Researcher: The binder covers a patch of strands and loops on a DUF427 domain-containing protein, where aromatic side chains lie among lysines and glutamates.

The target sequence: MTKTGKARAVVKGTTVAEATEWEEVEGNVYFPPSSVRAEVLEKAELTTFCPWKGTASYYTLKVGDEKLENAAWYYPTPKDAAKEIKDHVAFYKSKVTVTVEVYQVSQEECK

The starting design, an 82-residue minibinder: GGPSPEDRERAQATVRELVRKYRSGEMSLAEVLEIVAKPDLLDAAIKAAPEVIRKDAKQARKVFKAQGYDLDSPKLKRLLDA

Predicted complex (target, then binder):
């Protein structure tokens, strides 16, 4: 489901992704590829096959002196049911701090 | 449509390869538990290698909670309280 607002992924105080629009699937934030800092991503060899999304590929994150093995995943060739998240990057929340702030469109006093 | 039996078996084969890496020392148990915590891979892991998940149920609860799972769901209670 497409969300709007502010989504951020942070590793040890360093922002590695930030988006104003993103997809949410099964409780995971999927960042558009353009919203992720390409210099911190290193393609990893690991792949996993997920029954309805297809084959996930993985990134290792290199942030300063930190190396987080297989900390992010993406679907380069997703099945039809997951086509909206093609190449979007999701992070394991055990390794990466992911926060979202969804904009309210109907209430002014909520700011 | 939904996953075919062949897709479910492929996902289970993926989990068995992760278990092989754990047993060979290439991956830690904590790494395997984190990788399988993706929603549609977890079902394959429960089917293919529940005993591996149970080897450290405390760590599994920690990882699954961090990913947003409901530890009180019937599926996870059967897996982790057994």
């Amino acid at each position: 489901m497409t969300k709007t607002g502010k989504a951020r992924a942070v590793v040890k105080g360093t922002t590695v992704a930030e988006a104003t629009e993103w997809e949410e699937v099964e409780g995971n934030v999927y960042f558009p590829p353009s919203s992720v800092r390409a210099e911190v991503l290193e393609k990893a060899e690991l792949t996993t096959f997920c029954p309805w999304k297809g084959t996930a590929s993985y990134y290792t994150l290199k942030v300063g002196d930190e190396k987080l093995e297989n900390a992010a995943w993406y679907y380069p060739t997703p099945k039809d049911a997951a086509k909206e998240i093609k190449d979007h990057v999701a992070f394991y929340k055990s390794k990466v701090t992911v926060t979202v702030e969804v904009y309210q469109v109907s209430q002014e006093e909520c700011k | 449509g939904g996953p075919s039996p062949e897709d479910r078996e492929r996902a289970q084969a993926t989990v068995r390869e992760l278990v092989r890496k754990y047993r060979s020392g290439e991956m830690s148990l904590a790494e395997v538990l984190e990788i399988v915590a993706k929603p549609d891979l977890l079902d394959a892991a429960i089917k293919a290698a529940p005993e591996v998940i149970r080897k450290d149920a405390k760590q599994a609860r920690k990882v699954f909670k961090a990913q947003g799972y409901d530890l009180d769901s019937p599926k996870l209670k059967r897996l982790l309280d057994a």

How do the two meet?

Modeller: All the structures and binding outcomes here are computed, and none is measured. The binder's first helix lies along target Thr48, Phe49 and Pro51. Its second helix and the following loop reach across target Tyr92 and Trp73 to Lys53, and its fifth helix meets target Lys93. Each mutant is compared with the parent, the best design so far.

Researcher: Take Met27→Lys, Leu41→Met and Gln67→Leu. Met27 grazes target Leu46 and Asn70, and Leu41 rests on target Thr48. Gln67 lies against target Tyr92 and Lys93, hydrogen bonding to the latter's backbone.

Modeller: This mutant is predicted to bind far worse, with no reliable placement on the target. Leucine has no side-chain hydrogen bonding group, which may matter at 67, but the changes cannot be separated.

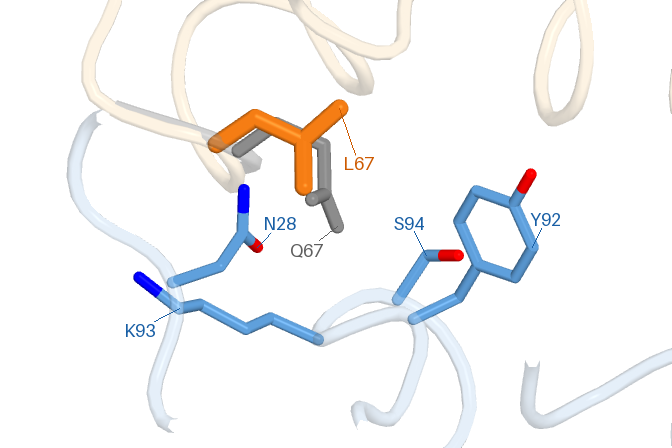
Gln67→Leu overlaid on the parent's pose near target Tyr92 and Lys93, with the old side chain gray, the new one orange and target residues blue. The close-ups each come from a single predicted structure, whose polar contacts are dashed; the discussion ignores those that don't recur across predictions.

Researcher: What about Arg10→Val with Leu41→Gln? Arg10 leans on target Phe49, and Leu41 on target Thr48.

Modeller: Computed binding drops sharply, and the docking is uncertain. Valine lacks arginine's reach and glutamine is more polar than leucine, so either could loosen the packing.

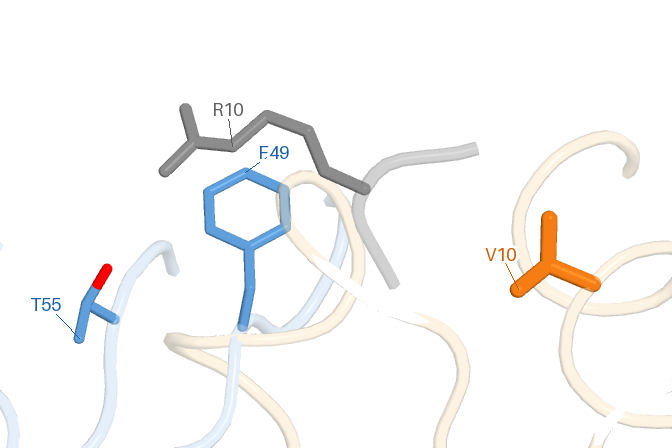
Arg10→Val overlaid on the parent's pose, beside target Phe49 and Thr55.

Researcher: And Glu34→Ala, Pro39→Gly and Asp40→Arg? Glu34 bonds to target Ser94 and Lys95, and Pro39 touches target Glu26. Asp40, also near Glu26, contacts target Cys50 and forms a salt bridge with Lys53.

Modeller: It is predicted to bind much worse, and no arrangement is convincing. Both acids that pair with target lysines are gone, and glycine probably makes the loop floppier.

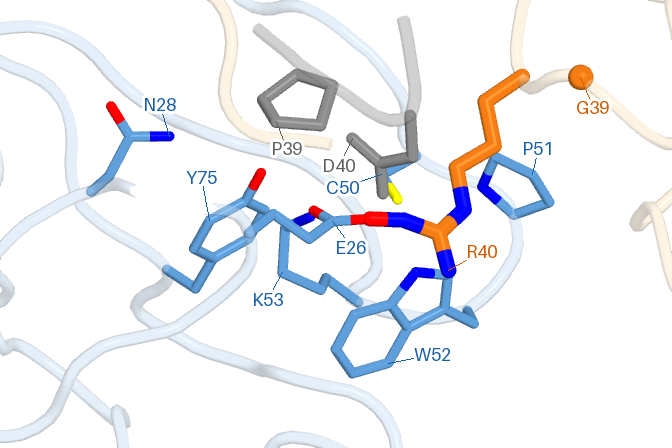
Asp40→Arg and Pro39→Gly with target Glu26, Cys50 and Lys53.

Researcher: Suppose we take Ile35→Val and Gln67→Arg. Ile35 touches target Leu46, and its backbone hydrogen bonds to target Tyr92. Gln67 adjoins target Lys93.

Modeller: Computed binding goes down a long way, leaving no trustworthy complex. Valine may fall short of Leu46, or arginine may be repelled by Lys93.

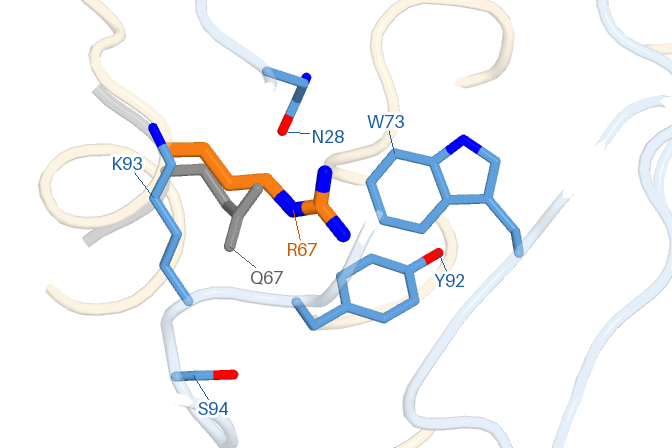
Gln67→Arg overlaid on the parent's pose, near target Tyr92 and Lys93.

Researcher: How do Asp7→Pro, Glu34→Ala and Lys38→Arg fare? Asp7 lies on target Phe49 and Pro51 and pairs with Lys79, while Glu34 pairs with target Lys95. Lys38 hydrogen bonds to target Thr48 and Tyr58 and rests on Trp73 and Tyr92.

Modeller: The mutant is predicted to bind far worse, without settling into a clear position. It gives up acidic partners for target lysines, and proline could distort the first helix.

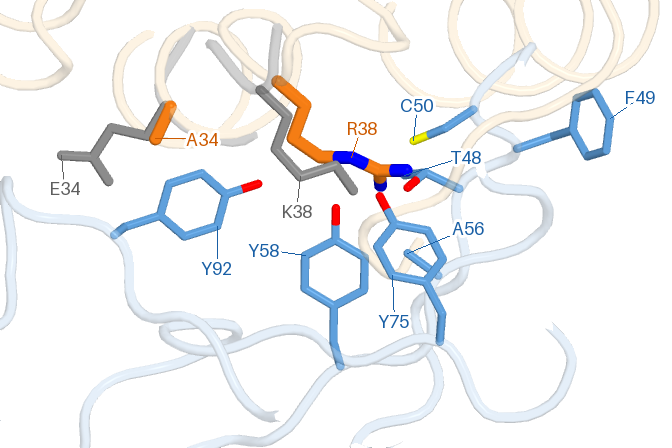
Lys38→Arg and Glu34→Ala overlaid on the parent's pose, with target Thr48, Tyr58 and Tyr92.

Researcher: Consider Arg10→Ile, Lys38→Met and Asp40→Glu. The old residues meet target Phe49, the Trp73 and Tyr92 rings, and Lys53, respectively.

Modeller: Computed binding falls steeply, and the binder's position is unresolved. Glutamate keeps the charge but reaches farther, perhaps too near target Glu26, though the other changes could equally be responsible.

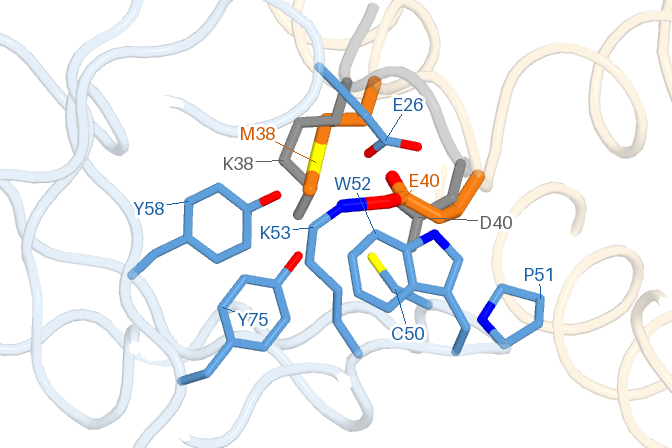
Asp40→Glu and Lys38→Met with target Glu26, Lys53 and Tyr58.

Researcher: What of Arg10→Thr and Ala66→Thr? Arg10 sits on target Phe49, and Ala66, in the fifth helix, only brushes target Lys93.

Modeller: This pair is predicted to bind worse. Thr10 still touches Phe49 and Thr66 packs against target Lys93 and Ser94, but binder Gln67 leaves target Tyr92. The added bulk may displace its neighbour, and threonine is generally a poor helix former.

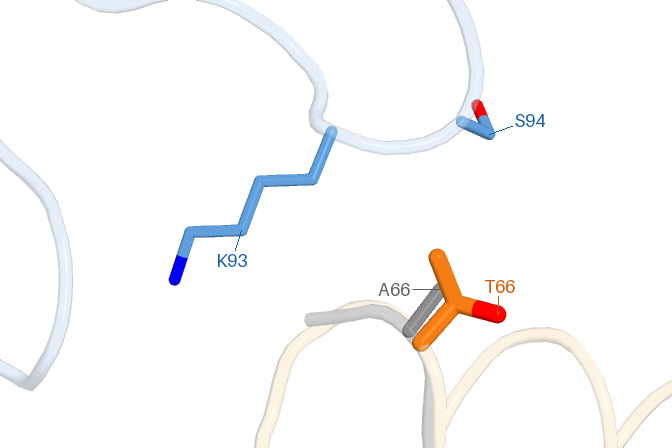
Ala66→Thr beside target Lys93 and Ser94.

Researcher: Then Ile35→Phe, Lys38→Ile and Asp40→Trp? These replace contacts with target Leu46, Tyr58 and Lys53, among others.

Modeller: Computed binding goes down heavily, with no dependable structure for the complex. Large rings may crowd this stretch, and tryptophan cannot form the salt bridge.

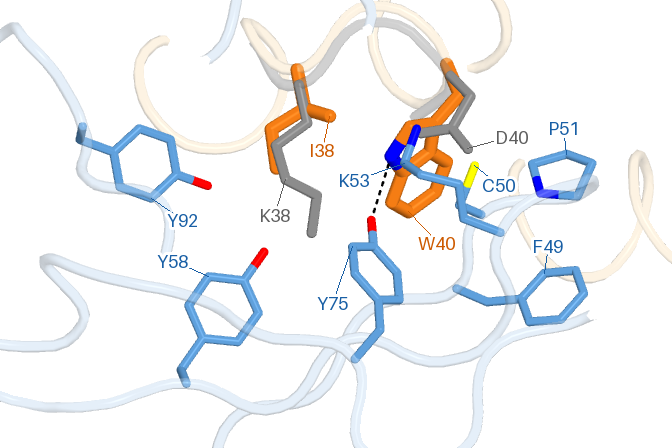
Asp40→Trp and Lys38→Ile with target Cys50, Lys53 and Tyr92.

Researcher: Take Ala11→Gln, Ile35→Phe and Ala66→Gly. Ala11 nestles against target Phe49 and Pro51, Ile35 meets target Leu46, and Ala66 skims target Lys93.

Modeller: It is predicted to bind much worse, and its placement is doubtful. There may be little room at 11 or 35, and glycine tends to weaken helices.

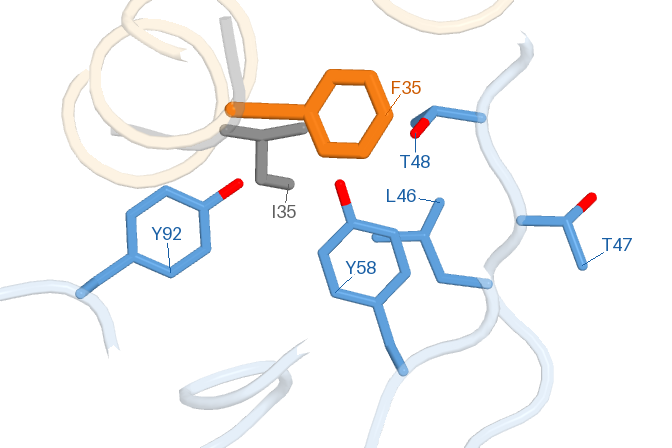
Ile35→Phe overlaid on the parent's pose, near target Leu46 and Tyr92.

Researcher: What about Thr14→Ser and Glu31→Gln? Thr14 touches target Thr48 and hydrogen bonds to the backbone of Phe49. Glu31, in the second helix, has no lasting target contact.

Modeller: Computed binding goes up, and this mutant becomes the parent. Ser14 keeps threonine's contacts, and Gln31 hydrogen bonds to target Glu69, although binder Lys38 loses its bonds to target Thr48 and Tyr58. Trading an acid for an amide near Glu69 plausibly helps, but neither change appears alone.

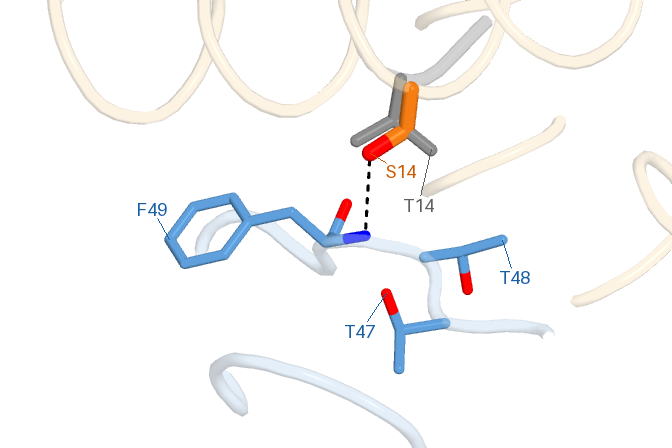
Thr14→Ser beside target Thr48 and Phe49.

Researcher: And Ala66→Asn with Gln67→Lys? In this parent, Ala66 rests on target Ser94, and Gln67 bonds to target Asn28 besides meeting Tyr92 and Lys93.

Modeller: The pair is predicted to bind far worse, with no credible docking. As with arginine earlier, a positive charge at 67 may sit badly beside Lys93.

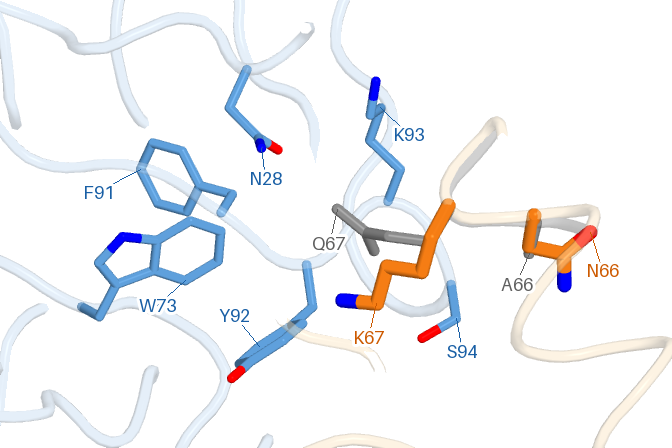
Gln67→Lys and Ala66→Asn overlaid on the parent's pose, with target Asn28, Lys93 and Ser94.

Researcher: Suppose we combine Ile35→Val, Ala66→Asn and Gln67→Leu, where the parent touches target Leu46 and Tyr92, Ser94, and Asn28, Tyr92 and Lys93, respectively.

Modeller: Computed binding drops greatly. Val35 only grazes its target neighbours, Asn66 holds no steady contact, and Leu67 merely brushes target Lys111. Binder Lys38 regains its bond to target Tyr58, but Glu34 stops packing against target Lys95. The fifth helix seems to lose its hold.

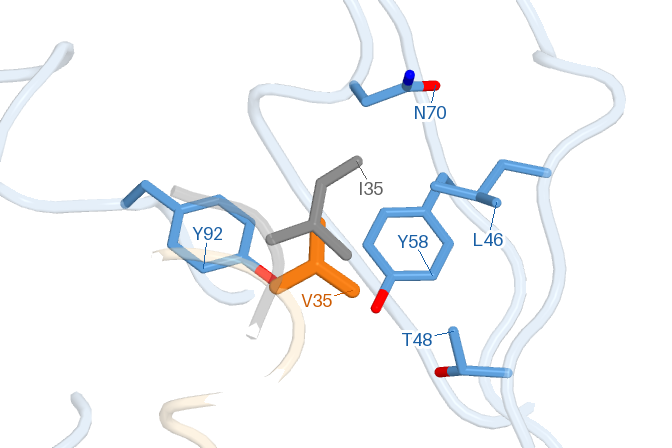
Ile35→Val among target Leu46, Thr48, Tyr58 and Tyr92.

Researcher: How about Glu34→Asp, Pro39→Leu and Leu41→Ile? Glu34 engages target Tyr92, Ser94 and Lys95, Pro39 meets target Glu26, and Leu41 meets target Thr48.

Modeller: This is predicted to bind much worse, and no placement stands out. Aspartate may be too short for glutamate's bonds, and the other changes could reshape the loop.

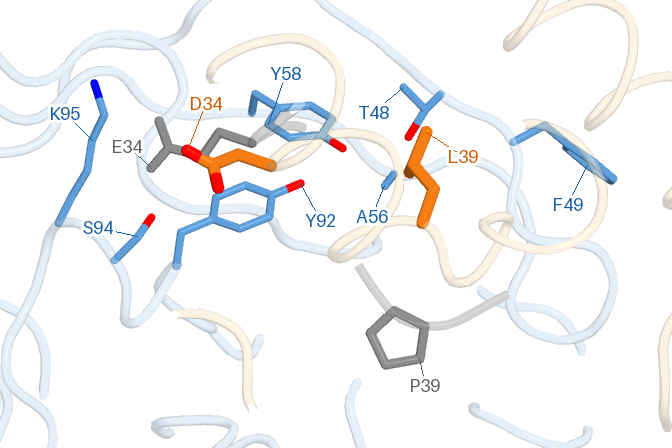
Pro39→Leu and Glu34→Asp overlaid on the parent's pose, with target Thr48, Ser94 and Lys95.

Researcher: Consider Arg10→Val, Lys21→Ile and Glu34→Leu. Arg10 lies on target Phe49, Lys21 skims target Leu46, and Glu34 bonds to target Ser94 and Lys95.

Modeller: Computed binding goes down sharply, leaving the contacts uncertain. Leucine can form neither of glutamate's bonds. Every mutant replacing Glu34 so far fares poorly, though always alongside other changes.

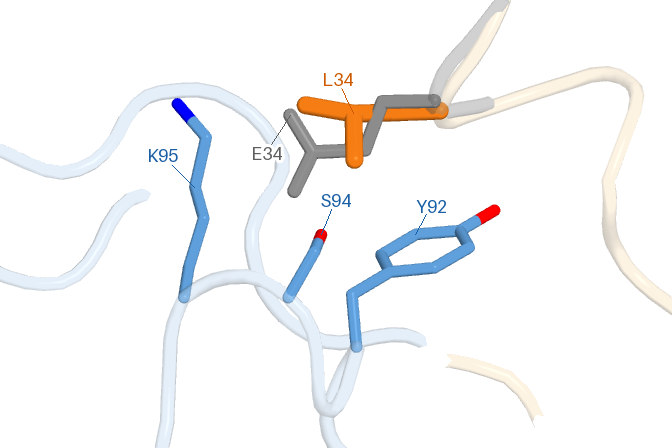
Glu34→Leu overlaid on the parent's pose, near target Tyr92, Ser94 and Lys95.

Researcher: What of Arg10→Lys, Gln31→Phe and Lys38→His? Arg10 touches target Phe49, and Gln31 bonds to target Glu69. Lys38 rests on target Trp73 and Tyr92 and now bonds to Tyr75.

Modeller: The mutant is predicted to bind worse. Lys10 keeps Phe49, Phe31 exchanges the hydrogen bond for packing on target Asn70 and Lys95, and His38 retains only Trp73. Binder Met27 and Ile35 leave target Leu46, and Gln67 loses its bond to target Asn28, suggesting a shifted fit.

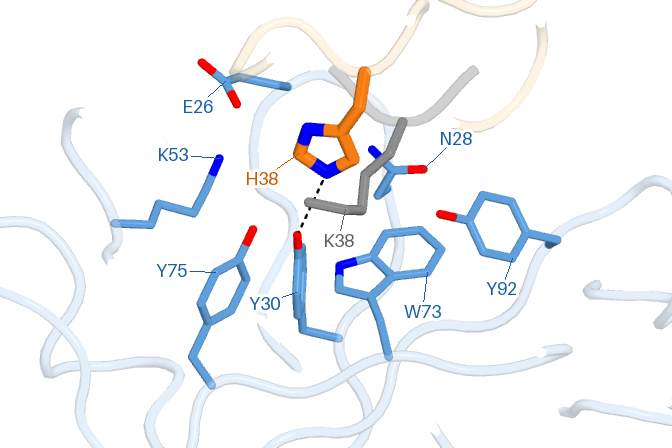
Lys38→His with target Trp73, Tyr75 and Tyr92.

Researcher: Then Asp7→Met, Met27→Ala and Ile35→Tyr? Asp7 pairs with target Lys79, while Met27 and Ile35 both lie against target Leu46.

Modeller: Computed binding falls a long way, with no reliable fit. A salt bridge is removed, alanine offers Leu46 less surface, and tyrosine may be too large at 35.

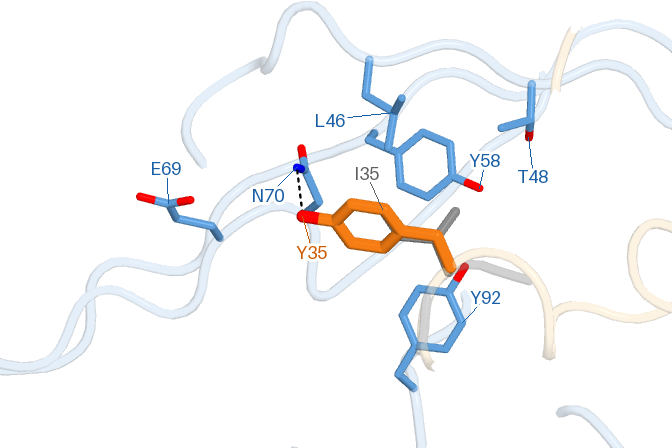
Ile35→Tyr with target Leu46, Tyr58 and Tyr92.

Researcher: Take Gly2→Leu, Lys38→Pro and Gln67→Tyr. Gly2 has no lasting target contact. Lys38 meets target Trp73, Tyr75 and Tyr92, and Gln67 meets target Asn28, Tyr92 and Lys93.

Modeller: This mutant is predicted to bind far better and becomes the parent. Leu2 stays clear of the target. Pro38 keeps the packing on Trp73 and Tyr92, and Tyr67 keeps Tyr92 and Lys93, including the backbone bond. Binder Asp40 gains hydrogen bonds to target Tyr30 and Tyr75 and packs against Lys53.

The bonds from 38 to Tyr75 and from 67 to Asn28 disappear, as do binder Gln31's bond to target Glu69 and Ile35's contact with target Leu46 and bond to Tyr92. Proline may stiffen the loop and position Asp40, while tyrosine offers a broad packing face, but the credit cannot be divided.

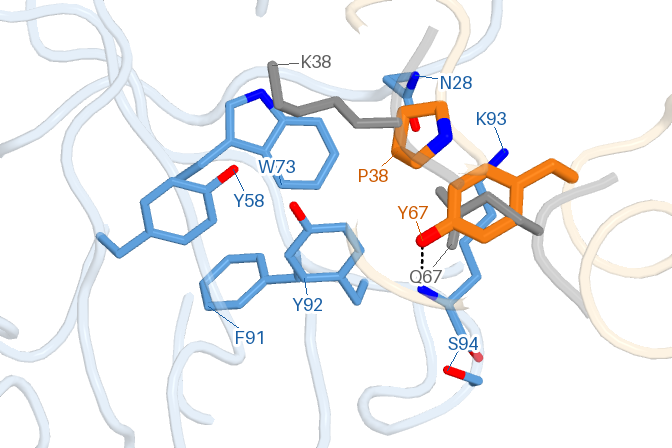
Gln67→Tyr and Lys38→Pro with target Trp73, Tyr92 and Lys93.

Researcher: And Val63→Leu, Asp72→Asn and Asp81→Asn? They lie in the fifth helix, a loop and the sixth helix, and none steadily touches the target.

Modeller: Computed binding goes up, so these changes join the parent. Leu63 just brushes target Ser94, and the asparagines make no lasting contact. The contacts do not explain the gain.

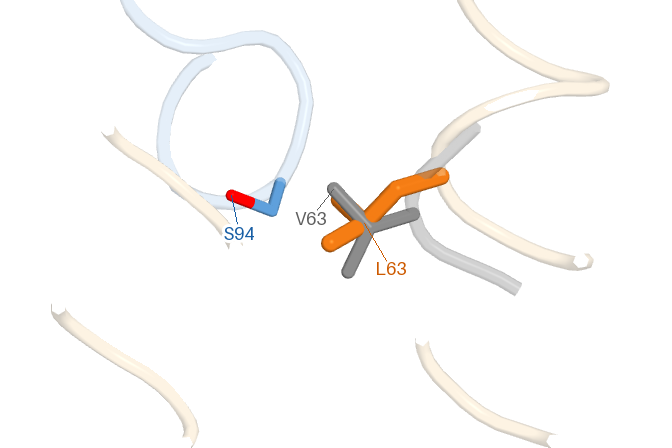
Val63→Leu near target Ser94.

Researcher: What about Pro3→Phe, Asp7→Met and Pro38→Leu? Pro3 rests on target Pro51 and Trp52, Asp7 meets target Phe49, Pro51 and Lys79, and Pro38 lies on target Trp73 and Tyr92.

Modeller: It is predicted to bind far worse. Phe3 and Leu38 keep the old partners, but Met7 retains only Phe49. Binder Arg10 loses a hydrogen bond to target Thr55, Ala11 leaves target Phe49, and Met27 leaves target Leu46. Losing the Lys79 salt bridge and the rigid prolines may unseat the first helix.

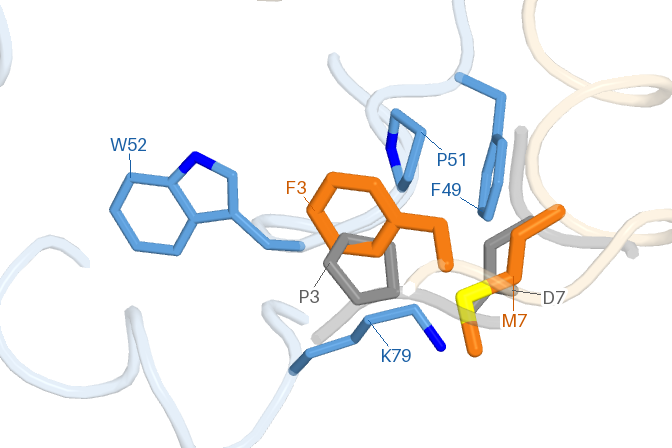
Asp7→Met and Pro3→Phe with target Phe49, Pro51, Trp52 and Lys79.

Researcher: Which design comes out best overall?

Modeller: The one carrying Gly2→Leu, Thr14→Ser, Glu31→Gln, Lys38→Pro, Val63→Leu, Gln67→Tyr, Asp72→Asn and Asp81→Asn. It is predicted to bind far better than the start, with a confidently modelled interface.

Its sequence: GLPSPEDRERAQASVRELVRKYRSGEMSLAQVLEIVAPPDLLDAAIKAAPEVIRKDAKQARKLFKAYGYDLNSPKLKRLLNA

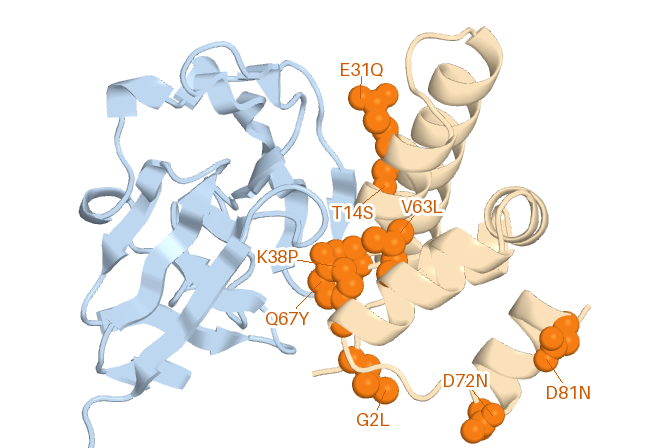
The final complex, target pale blue and binder pale orange, with side chains that differ from the start as orange spheres.

Researcher: So what does this target want from a binder?

Modeller: The predictions favor acids at binder positions 7, 34 and 40, facing target Lys79, Lys95 and Lys53. Along the target's Thr48 to Trp52 stretch, they favor Pro3, a long Arg10, a small Ala11 and a hydroxyl at 14 for the Phe49 backbone. Binder Leu18, Met27 and Leu41 supply nonpolar cover for target Leu46 and Thr48. The best design also sets Ile35 and a compact, rigid Pro38 against target Tyr92, with Pro38 reaching Trp73, Pro39 continuing the loop, and Tyr67 lying against target Lys93.

They disfavor replacing those acids, even with the other acidic residue at 34 or 40, as well as aromatic rings or valine at 35, and leucine or a positive charge at 67. Since every mutant combines changes, these preferences remain inferences about each position.